Scientist: The target is a DUF86 domain-containing protein: MKNQDIFLIDILDSLEKIEFYAEKGKDSFFQSSLIQDGIIRNLEIIGEATNRLDPSFHSLYPEIDWRGLISLRNILIHQYHRVDLNLIWSFVLKDIPELKEKIQVIHDKQRSSMH

The starting nanobody, numbered sequentially rather than by an antibody scheme, is: QVQLQESGGGLVQAGGSLRLSCAAAGRSALIFVMGWFRQAPGKEREFVGTMRWLVGSTYYADSVKGRFIISRDNAKNTVYLQMNSLKPEDTAVYYCAAGPLDLTSPSEADYWGQGTQVTVSS

Modelled complex:
Amino acid sequence: MKNQDIFLIDILDSLEKIEFYAEKGKDSFFQSSLIQDGIIRNLEIIGEATNRLDPSFHSLYPEIDWRGLISLRNILIHQYHRVDLNLIWSFVLKDIPELKEKIQVIHDKQRSSMH
Amino acid sequence: QVQLQESGGGLVQAGGSLRLSCAAAGRSALIFVMGWFRQAPGKEREFVGTMRWLVGSTYYADSVKGRFIISRDNAKNTVYLQMNSLKPEDTAVYYCAAGPLDLTSPSEADYWGQGTQVTVSS
Repeated sequence: MKNQDIFLIDILDSLEKIEFYAEKGKDSFFQSSLIQDGIIRNLEIIGEATNRLDPSFHSLYPEIDWRGLISLRNILIHQYHRVDLNLIWSFVLKDIPELKEKIQVIHDKQRSSMH
Repeated sequence: QVQLQESGGGLVQAGGSLRLSCAAAGRSALIFVMGWFRQAPGKEREFVGTMRWLVGSTYYADSVKGRFIISRDNAKNTVYLQMNSLKPEDTAVYYCAAGPLDLTSPSEADYWGQGTQVTVSS
């Protein structure tokens, strides 16, 4: 198993968890610290896994703002008291579904090139 | 902290095309949306289109949909506005804007460029 593939699988798993935690909608997100924490933790995992990918891998797939994902993790970890829940929900609503699709395509391409 | 610089404005005949560029210097960790607004003489600044930076999703005002295309170059921290089938009513100063959330009204922008004039003659 290639090291890059492990991190892609971690990213996909966390994206699926975010969608699952968010499926009850905006009101549930804003009213539940459990849902908020679950989503935030998985955004952090995505950033960590992105940071573990090789820089050459990032360059191969420029359609993803890999630096942006790492930056988001750093904000969530180091500036927790400044985290805007509207910002988090904006990612969940408008970025996460498309990111999952793009990462899935990249993962499929990696599996195809292995064959 | 973040400086936005537009370029590519000018005079063009109706039906023509023009491409605007907006380079972001000093990218902030809180910039996840970039977009374009415009202001015609005597009018309020209005939304043109926006791009979510992480994955490149775009959204356009109805008046430009199908004619204007936003694209990007992540390596250069640059967003482009390709304007096709230009009409005299597209004449305006075009502003690049950036912020952390949706960018569909001027109040949502944290950063603005200085603007570039686009004039479409009949």

Colleague: All structures and outcomes here are model predictions, so experiments might show something different.

Scientist: Is changing the binder's leucine 101 to isoleucine likely to harm binding?

Colleague: No, it is predicted to help, and this candidate becomes the current lead. Both side chains rest against target Asp84's neighbours Asn86 and Leu87 from CDR3. Isoleucine's branching may fit better, but the unchanged contacts don't explain the gain.

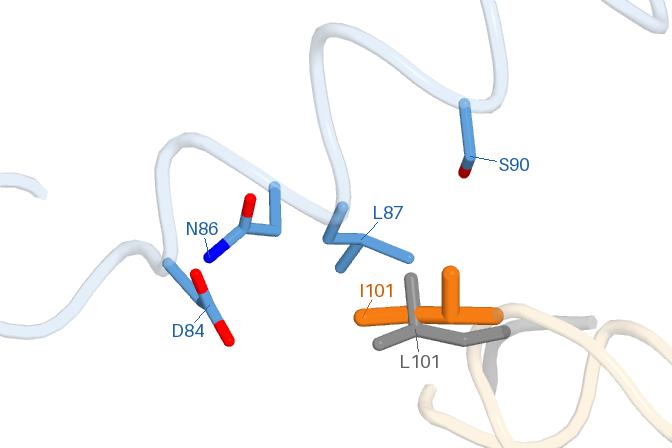
Leucine 101 to isoleucine near target Asn86 and Leu87, with the old side chain gray, the new orange and target residues blue. Only one of the repeated predictions is pictured each time, with dashes for its possible hydrogen bonds; the text follows the consensus of the predictions, so the two can differ.

Scientist: True or false: with phenylalanine 32 to leucine and arginine 52 to tyrosine, it binds less well than the current lead.

Colleague: True, predicted binding is far worse. In CDR1, Phe32 contacts target Phe91. In CDR2, Arg52 forms a salt bridge with target Asp95 and lies against Lys94, despite their shared positive charge. The candidate has no reliable pose, and either substitution could be responsible.

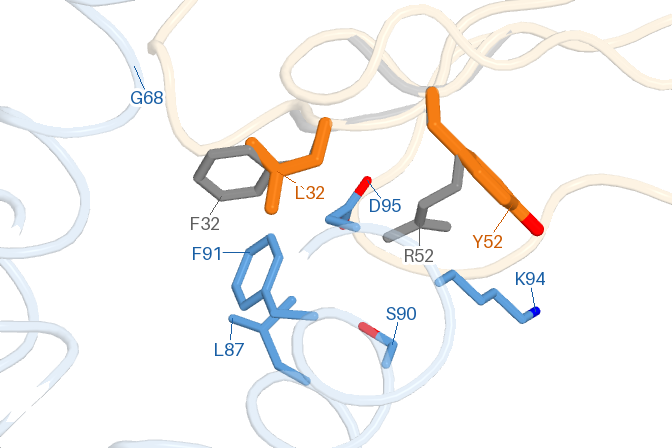
Phenylalanine 32 to leucine and arginine 52 to tyrosine, overlaid on the earlier pose near target Phe91 and Asp95.

Scientist: Does phenylalanine 32 to serine, with serine 57 to glycine, weaken binding?

Colleague: Yes, greatly, in the model. It removes the ring against target Phe91 and the CDR2 hydroxyl that hydrogen-bonds to target Glu98. No convincing complex emerges, and the two effects can't be separated.

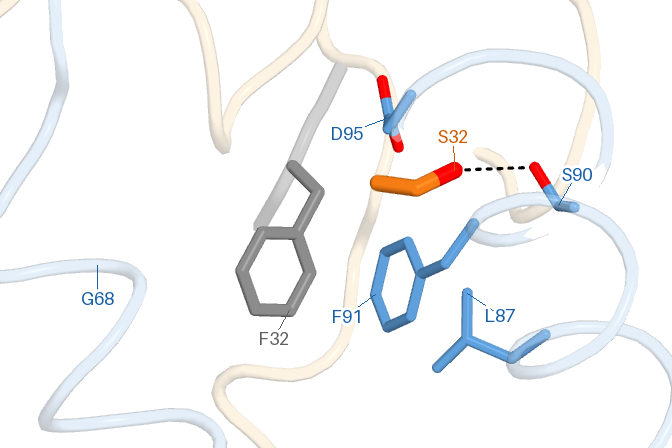
Phenylalanine 32 to serine near target Leu87 and Phe91.

Scientist: Is alanine 29 to aspartate, with leucine 30 to methionine, likely to be harmful?

Colleague: No, a benefit is predicted, and both join the current lead. These CDR1 positions still touch target Ile75, and Met30 also reaches target Leu87, although binder Ser57 loses its hydrogen bond to target Glu98. Methionine's longer, flexible chain may help, but its contribution isn't isolated.

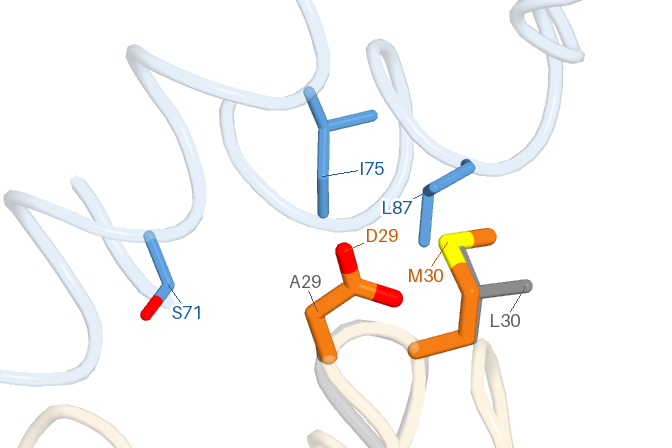
Alanine 29 to aspartate and leucine 30 to methionine near target Ile75 and Leu87.

Scientist: True or false: arginine 52 to isoleucine binds less well than the current lead.

Colleague: True, much less well by prediction, with no dependable pose. Isoleucine is shorter and uncharged, so the missing salt bridge to target Asp95 is a plausible cause.

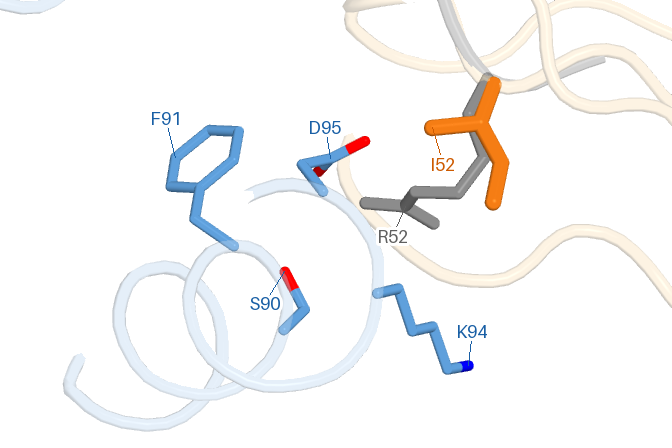
Arginine 52 to isoleucine, overlaid near target Lys94 and Asp95.

Scientist: Does leucine 54 to glutamate, with serine 57 to glycine, weaken binding?

Colleague: Yes, the model shows a steep drop and can't place the binder reliably. Leu54 in CDR2 nestles against target Gly68, Leu69 and Phe91, with a backbone hydrogen bond to Asp65. Binder Ser57 now only grazes the target. I suspect the charge on a nonpolar patch, though glycine could also loosen the loop.

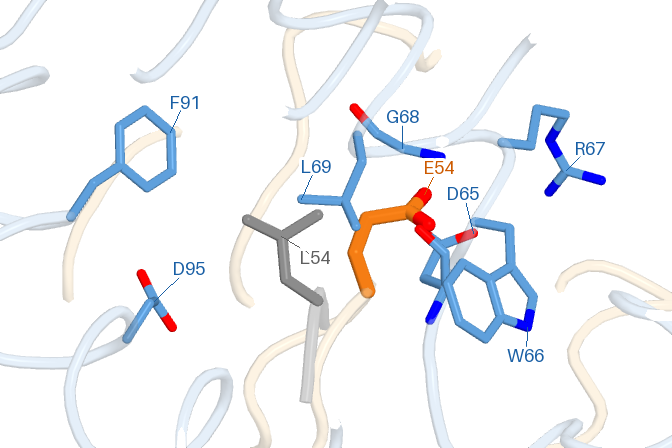
Leucine 54 to glutamate, overlaid near target Asp65, Leu69 and Phe91.

Scientist: Is arginine 52 to tryptophan, with isoleucine 101 to methionine, likely to hurt?

Colleague: Yes, severe harm is predicted, and the pose is uncertain. Tryptophan can't replace the charge pairing with target Asp95. That loss may mask whatever methionine does beside target Asn86 and Leu87.

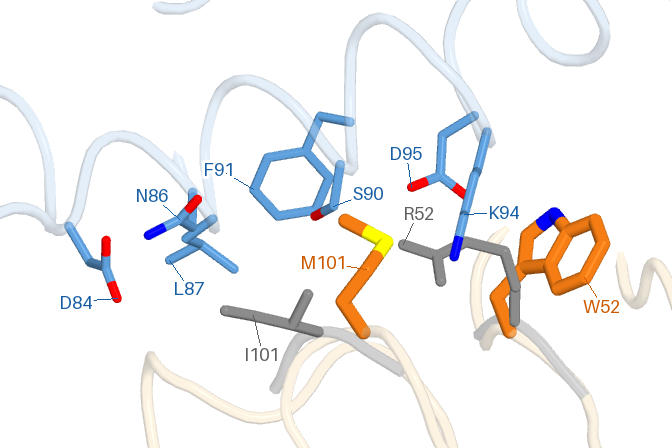
Arginine 52 to tryptophan and isoleucine 101 to methionine, overlaid near target Leu87 and Asp95.

Scientist: True or false: arginine 52 to aspartate, with leucine 54 to lysine, falls short of the current lead.

Colleague: True, far short in computed binding, with no trustworthy pose. In the old arrangement, aspartate would face the like-charged target Asp95, and lysine would bring charge against target Leu69 and Phe91. Either could be costly.

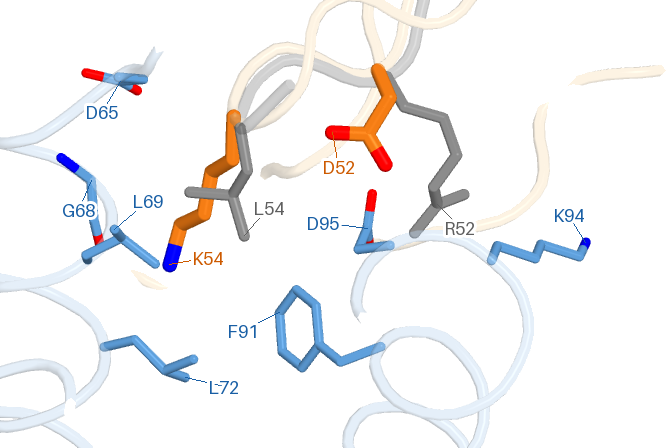
Arginine 52 to aspartate and leucine 54 to lysine, overlaid near target Leu69, Phe91 and Asp95.

Scientist: Does arginine 52 to alanine weaken binding?

Colleague: Yes, sharply, and the prediction finds no reliable placement. Alanine is unlikely to clash, which suggests that losing arginine's contacts with target Lys94 and Asp95 is damage enough.

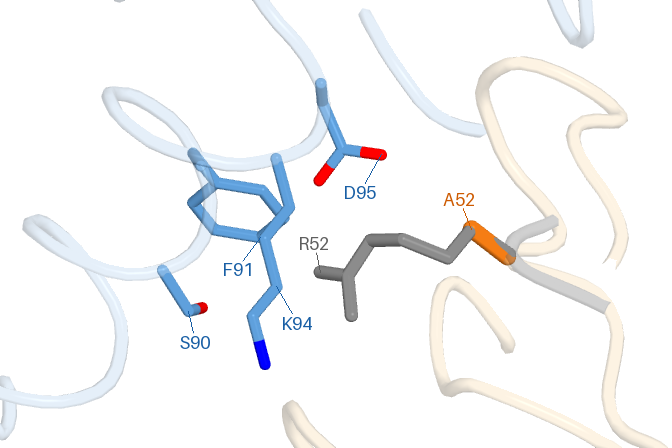
Arginine 52 to alanine, overlaid near target Lys94 and Asp95.

Scientist: Is arginine 27 to aspartate, with valine 55 to glutamate, likely to be harmful?

Colleague: Yes, very harmful in the model. Arg27 in CDR1 sits near the like-charged target Arg67, whereas Asp27 has no steady partner. Val55 in CDR2 fits against target Glu98, Leu99 and Lys102, whereas Glu55 makes a backbone hydrogen bond to target Asp95 but brings two negative charges together. The binder shifts, gaining CDR1 contacts while its Arg52 leaves target Lys94 and Asp95. Repulsion may drive that move.

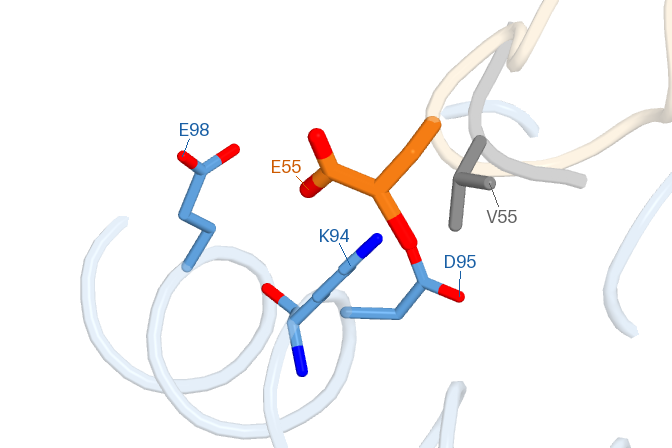
Valine 55 to glutamate near target Asp95 and Glu98, with the old binder laid onto the new pose.

Scientist: True or false: valine 55 to leucine, with aspartate 102 to tyrosine, binds less well than the current lead.

Colleague: True, expected binding is far poorer, with no clear pose. Tyrosine removes CDR3's salt bridge to target Lys94, and leucine may crowd valine's site beside target Leu99. Neither can be blamed alone.

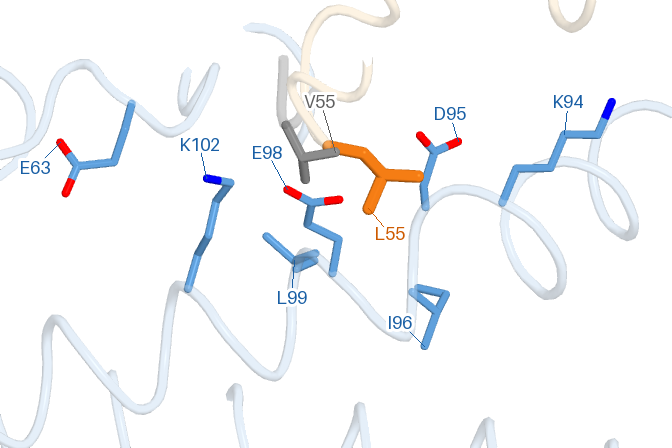
Valine 55 to leucine, overlaid near target Glu98, Leu99 and Lys102.

Scientist: Does phenylalanine 32 to isoleucine weaken binding?

Colleague: Yes, the predicted loss is large, leaving no credible pose. Isoleucine is still hydrophobic, so the contact with target Phe91 seems to need phenylalanine's size or flat aromatic face.

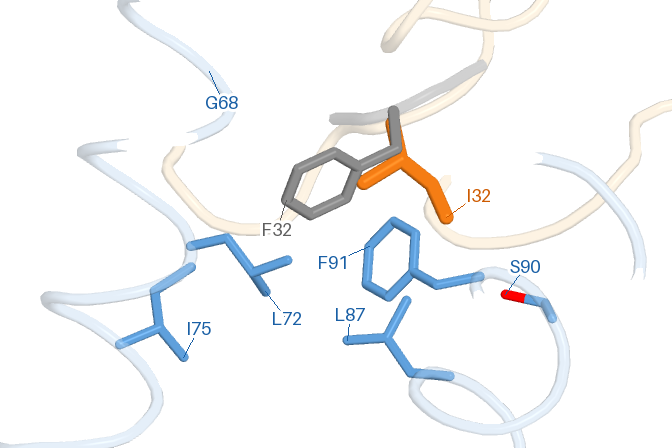
Phenylalanine 32 to isoleucine, overlaid near target Leu87 and Phe91.

Scientist: Is arginine 27 to valine, with serine 57 to lysine, likely to be harmful?

Colleague: No, it is predicted to be about neutral, and the current lead stays. Val27 removes the positive charge near target Arg67 but finds no lasting contact, while Lys57 leans on target Glu98. Their effects may be small or may cancel.

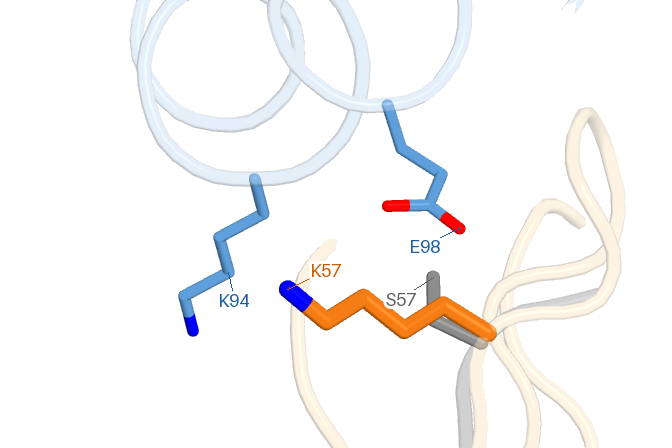
Serine 57 to lysine near target Lys94 and Glu98.

Scientist: True or false: valine 55 to lysine binds less well than the current lead.

Colleague: True, modelled binding is much weaker, and the pose is unresolved. Although target Glu98 offers an opposite charge, a long, positive chain probably fits poorly beside target Leu99 and Lys102.

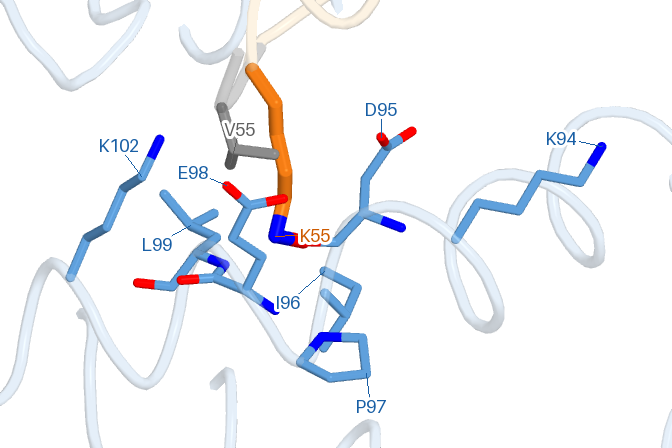
Valine 55 to lysine near target Glu98, Leu99 and Lys102.

Scientist: Does arginine 52 to asparagine weaken binding?

Colleague: Yes, heavily, with no dependable complex predicted. Asparagine can hydrogen-bond but lacks arginine's reach and charge, so polarity alone seems insufficient opposite target Asp95.

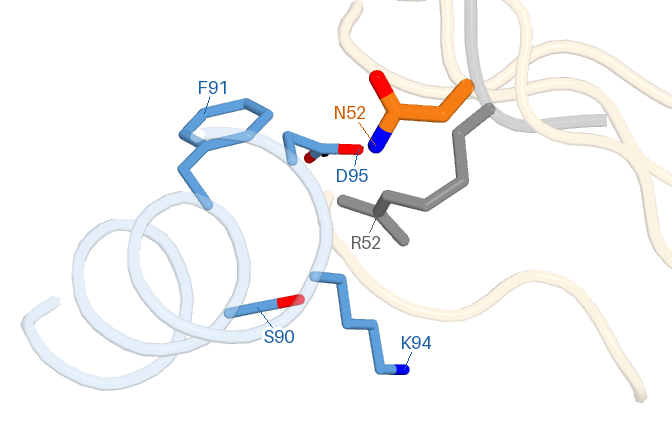
Arginine 52 to asparagine near target Lys94 and Asp95.

Scientist: Is arginine 52 to glutamate, with isoleucine 101 to valine, likely to hurt?

Colleague: Yes, badly, according to the model, which can't settle on a pose. Glutamate might attract target Lys94 but would repel Asp95. Valine also trims the side chain touching target Asn86 and Leu87, at an unknown cost.

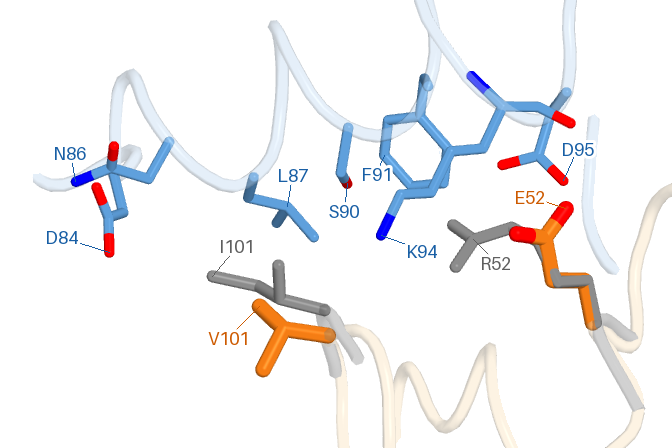
Arginine 52 to glutamate and isoleucine 101 to valine, overlaid near target Leu87, Lys94 and Asp95.

Scientist: Does arginine 27 to tyrosine weaken binding?

Colleague: Yes, predicted binding falls steeply, without a reliable pose. The contacts don't explain it, since removing a like charge near target Arg67 looks harmless. Bulk might matter, as valine is tolerated here alongside binder Lys57.

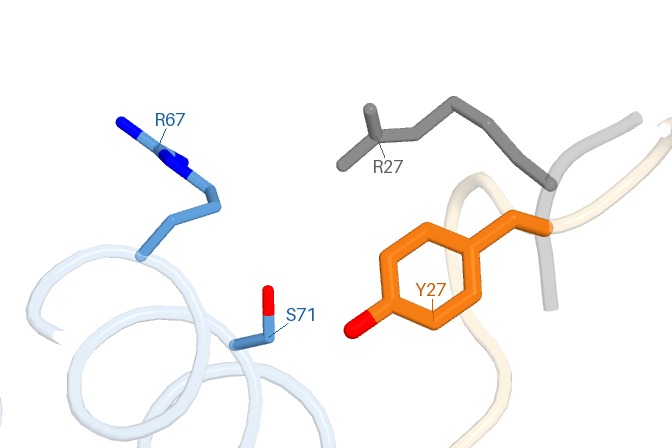
Arginine 27 to tyrosine near target Arg67 and Ser71.

Scientist: Is tryptophan 53 to threonine, with proline 100 to alanine, likely to be harmful?

Colleague: No, it is predicted to help, and both are kept. Trp53 in CDR2 presses against target Asp65 and hydrogen-bonds to it, while Thr53 only brushes it. Position 100 in CDR3 skims target Leu87 either way. In the binder's framework, Asn74 now rests on target Pro62, and Lys76 hydrogen-bonds to that proline's backbone and touches target Asp65. A smaller side chain or freer loop may let the framework settle there, but neither substitution is isolated.

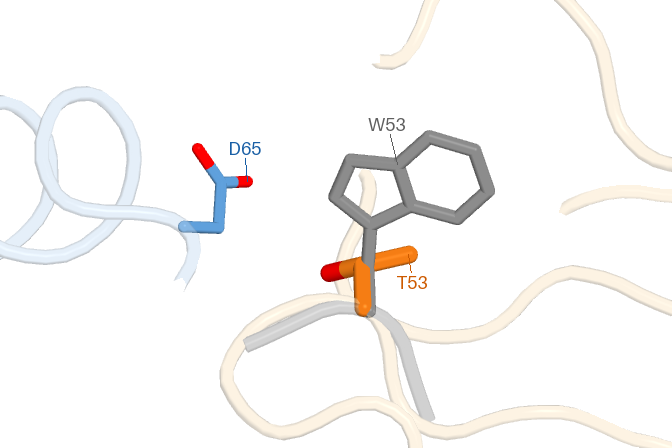
Tryptophan 53 to threonine near target Asp65.

Scientist: Which candidate is best overall?

Colleague: That one, with far better predicted binding than the start and a confidently modelled interface. It carries Asp29, Met30, Thr53, Ala100 and Ile101: QVQLQESGGGLVQAGGSLRLSCAAAGRSDMIFVMGWFRQAPGKEREFVGTMRTLVGSTYYADSVKGRFIISRDNAKNTVYLQMNSLKPEDTAVYYCAAGAIDLTSPSEADYWGQGTQVTVSS

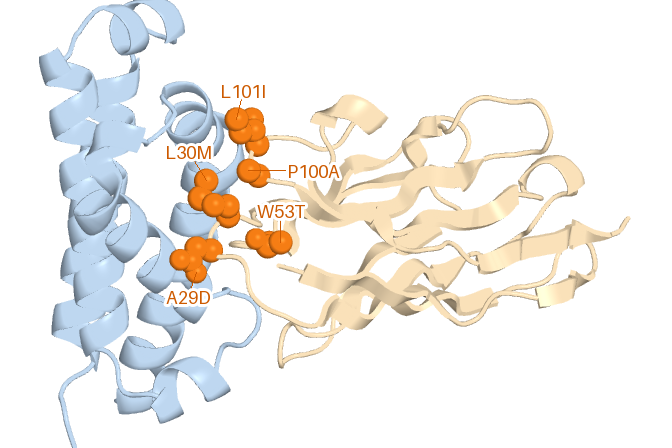
The final complex, with the target pale blue, the binder pale orange and the substituted side chains as orange spheres.

Scientist: What does this target want from a binder?

Colleague: The predictions favor a long, positive Arg52 opposite target Asp95, an aromatic Phe32 against target Leu87 and Phe91, and a compact, nonpolar Val55 beside target Leu99. Single substitutions support all three. With evidence only from pairs, they also favor hydrophobic Leu54 on target Leu69 and Phe91, and acidic Asp102 opposite target Lys94.

Around that core, the predicted gains come from the binder's Ile101 against target Asn86 and Leu87, Asp29 with Met30 at target Ile75, and Thr53 with Ala100. The predictions argue against replacing the binder's Arg52, removing the ring at 32, putting charge at 54 or 55, or placing tyrosine at 27.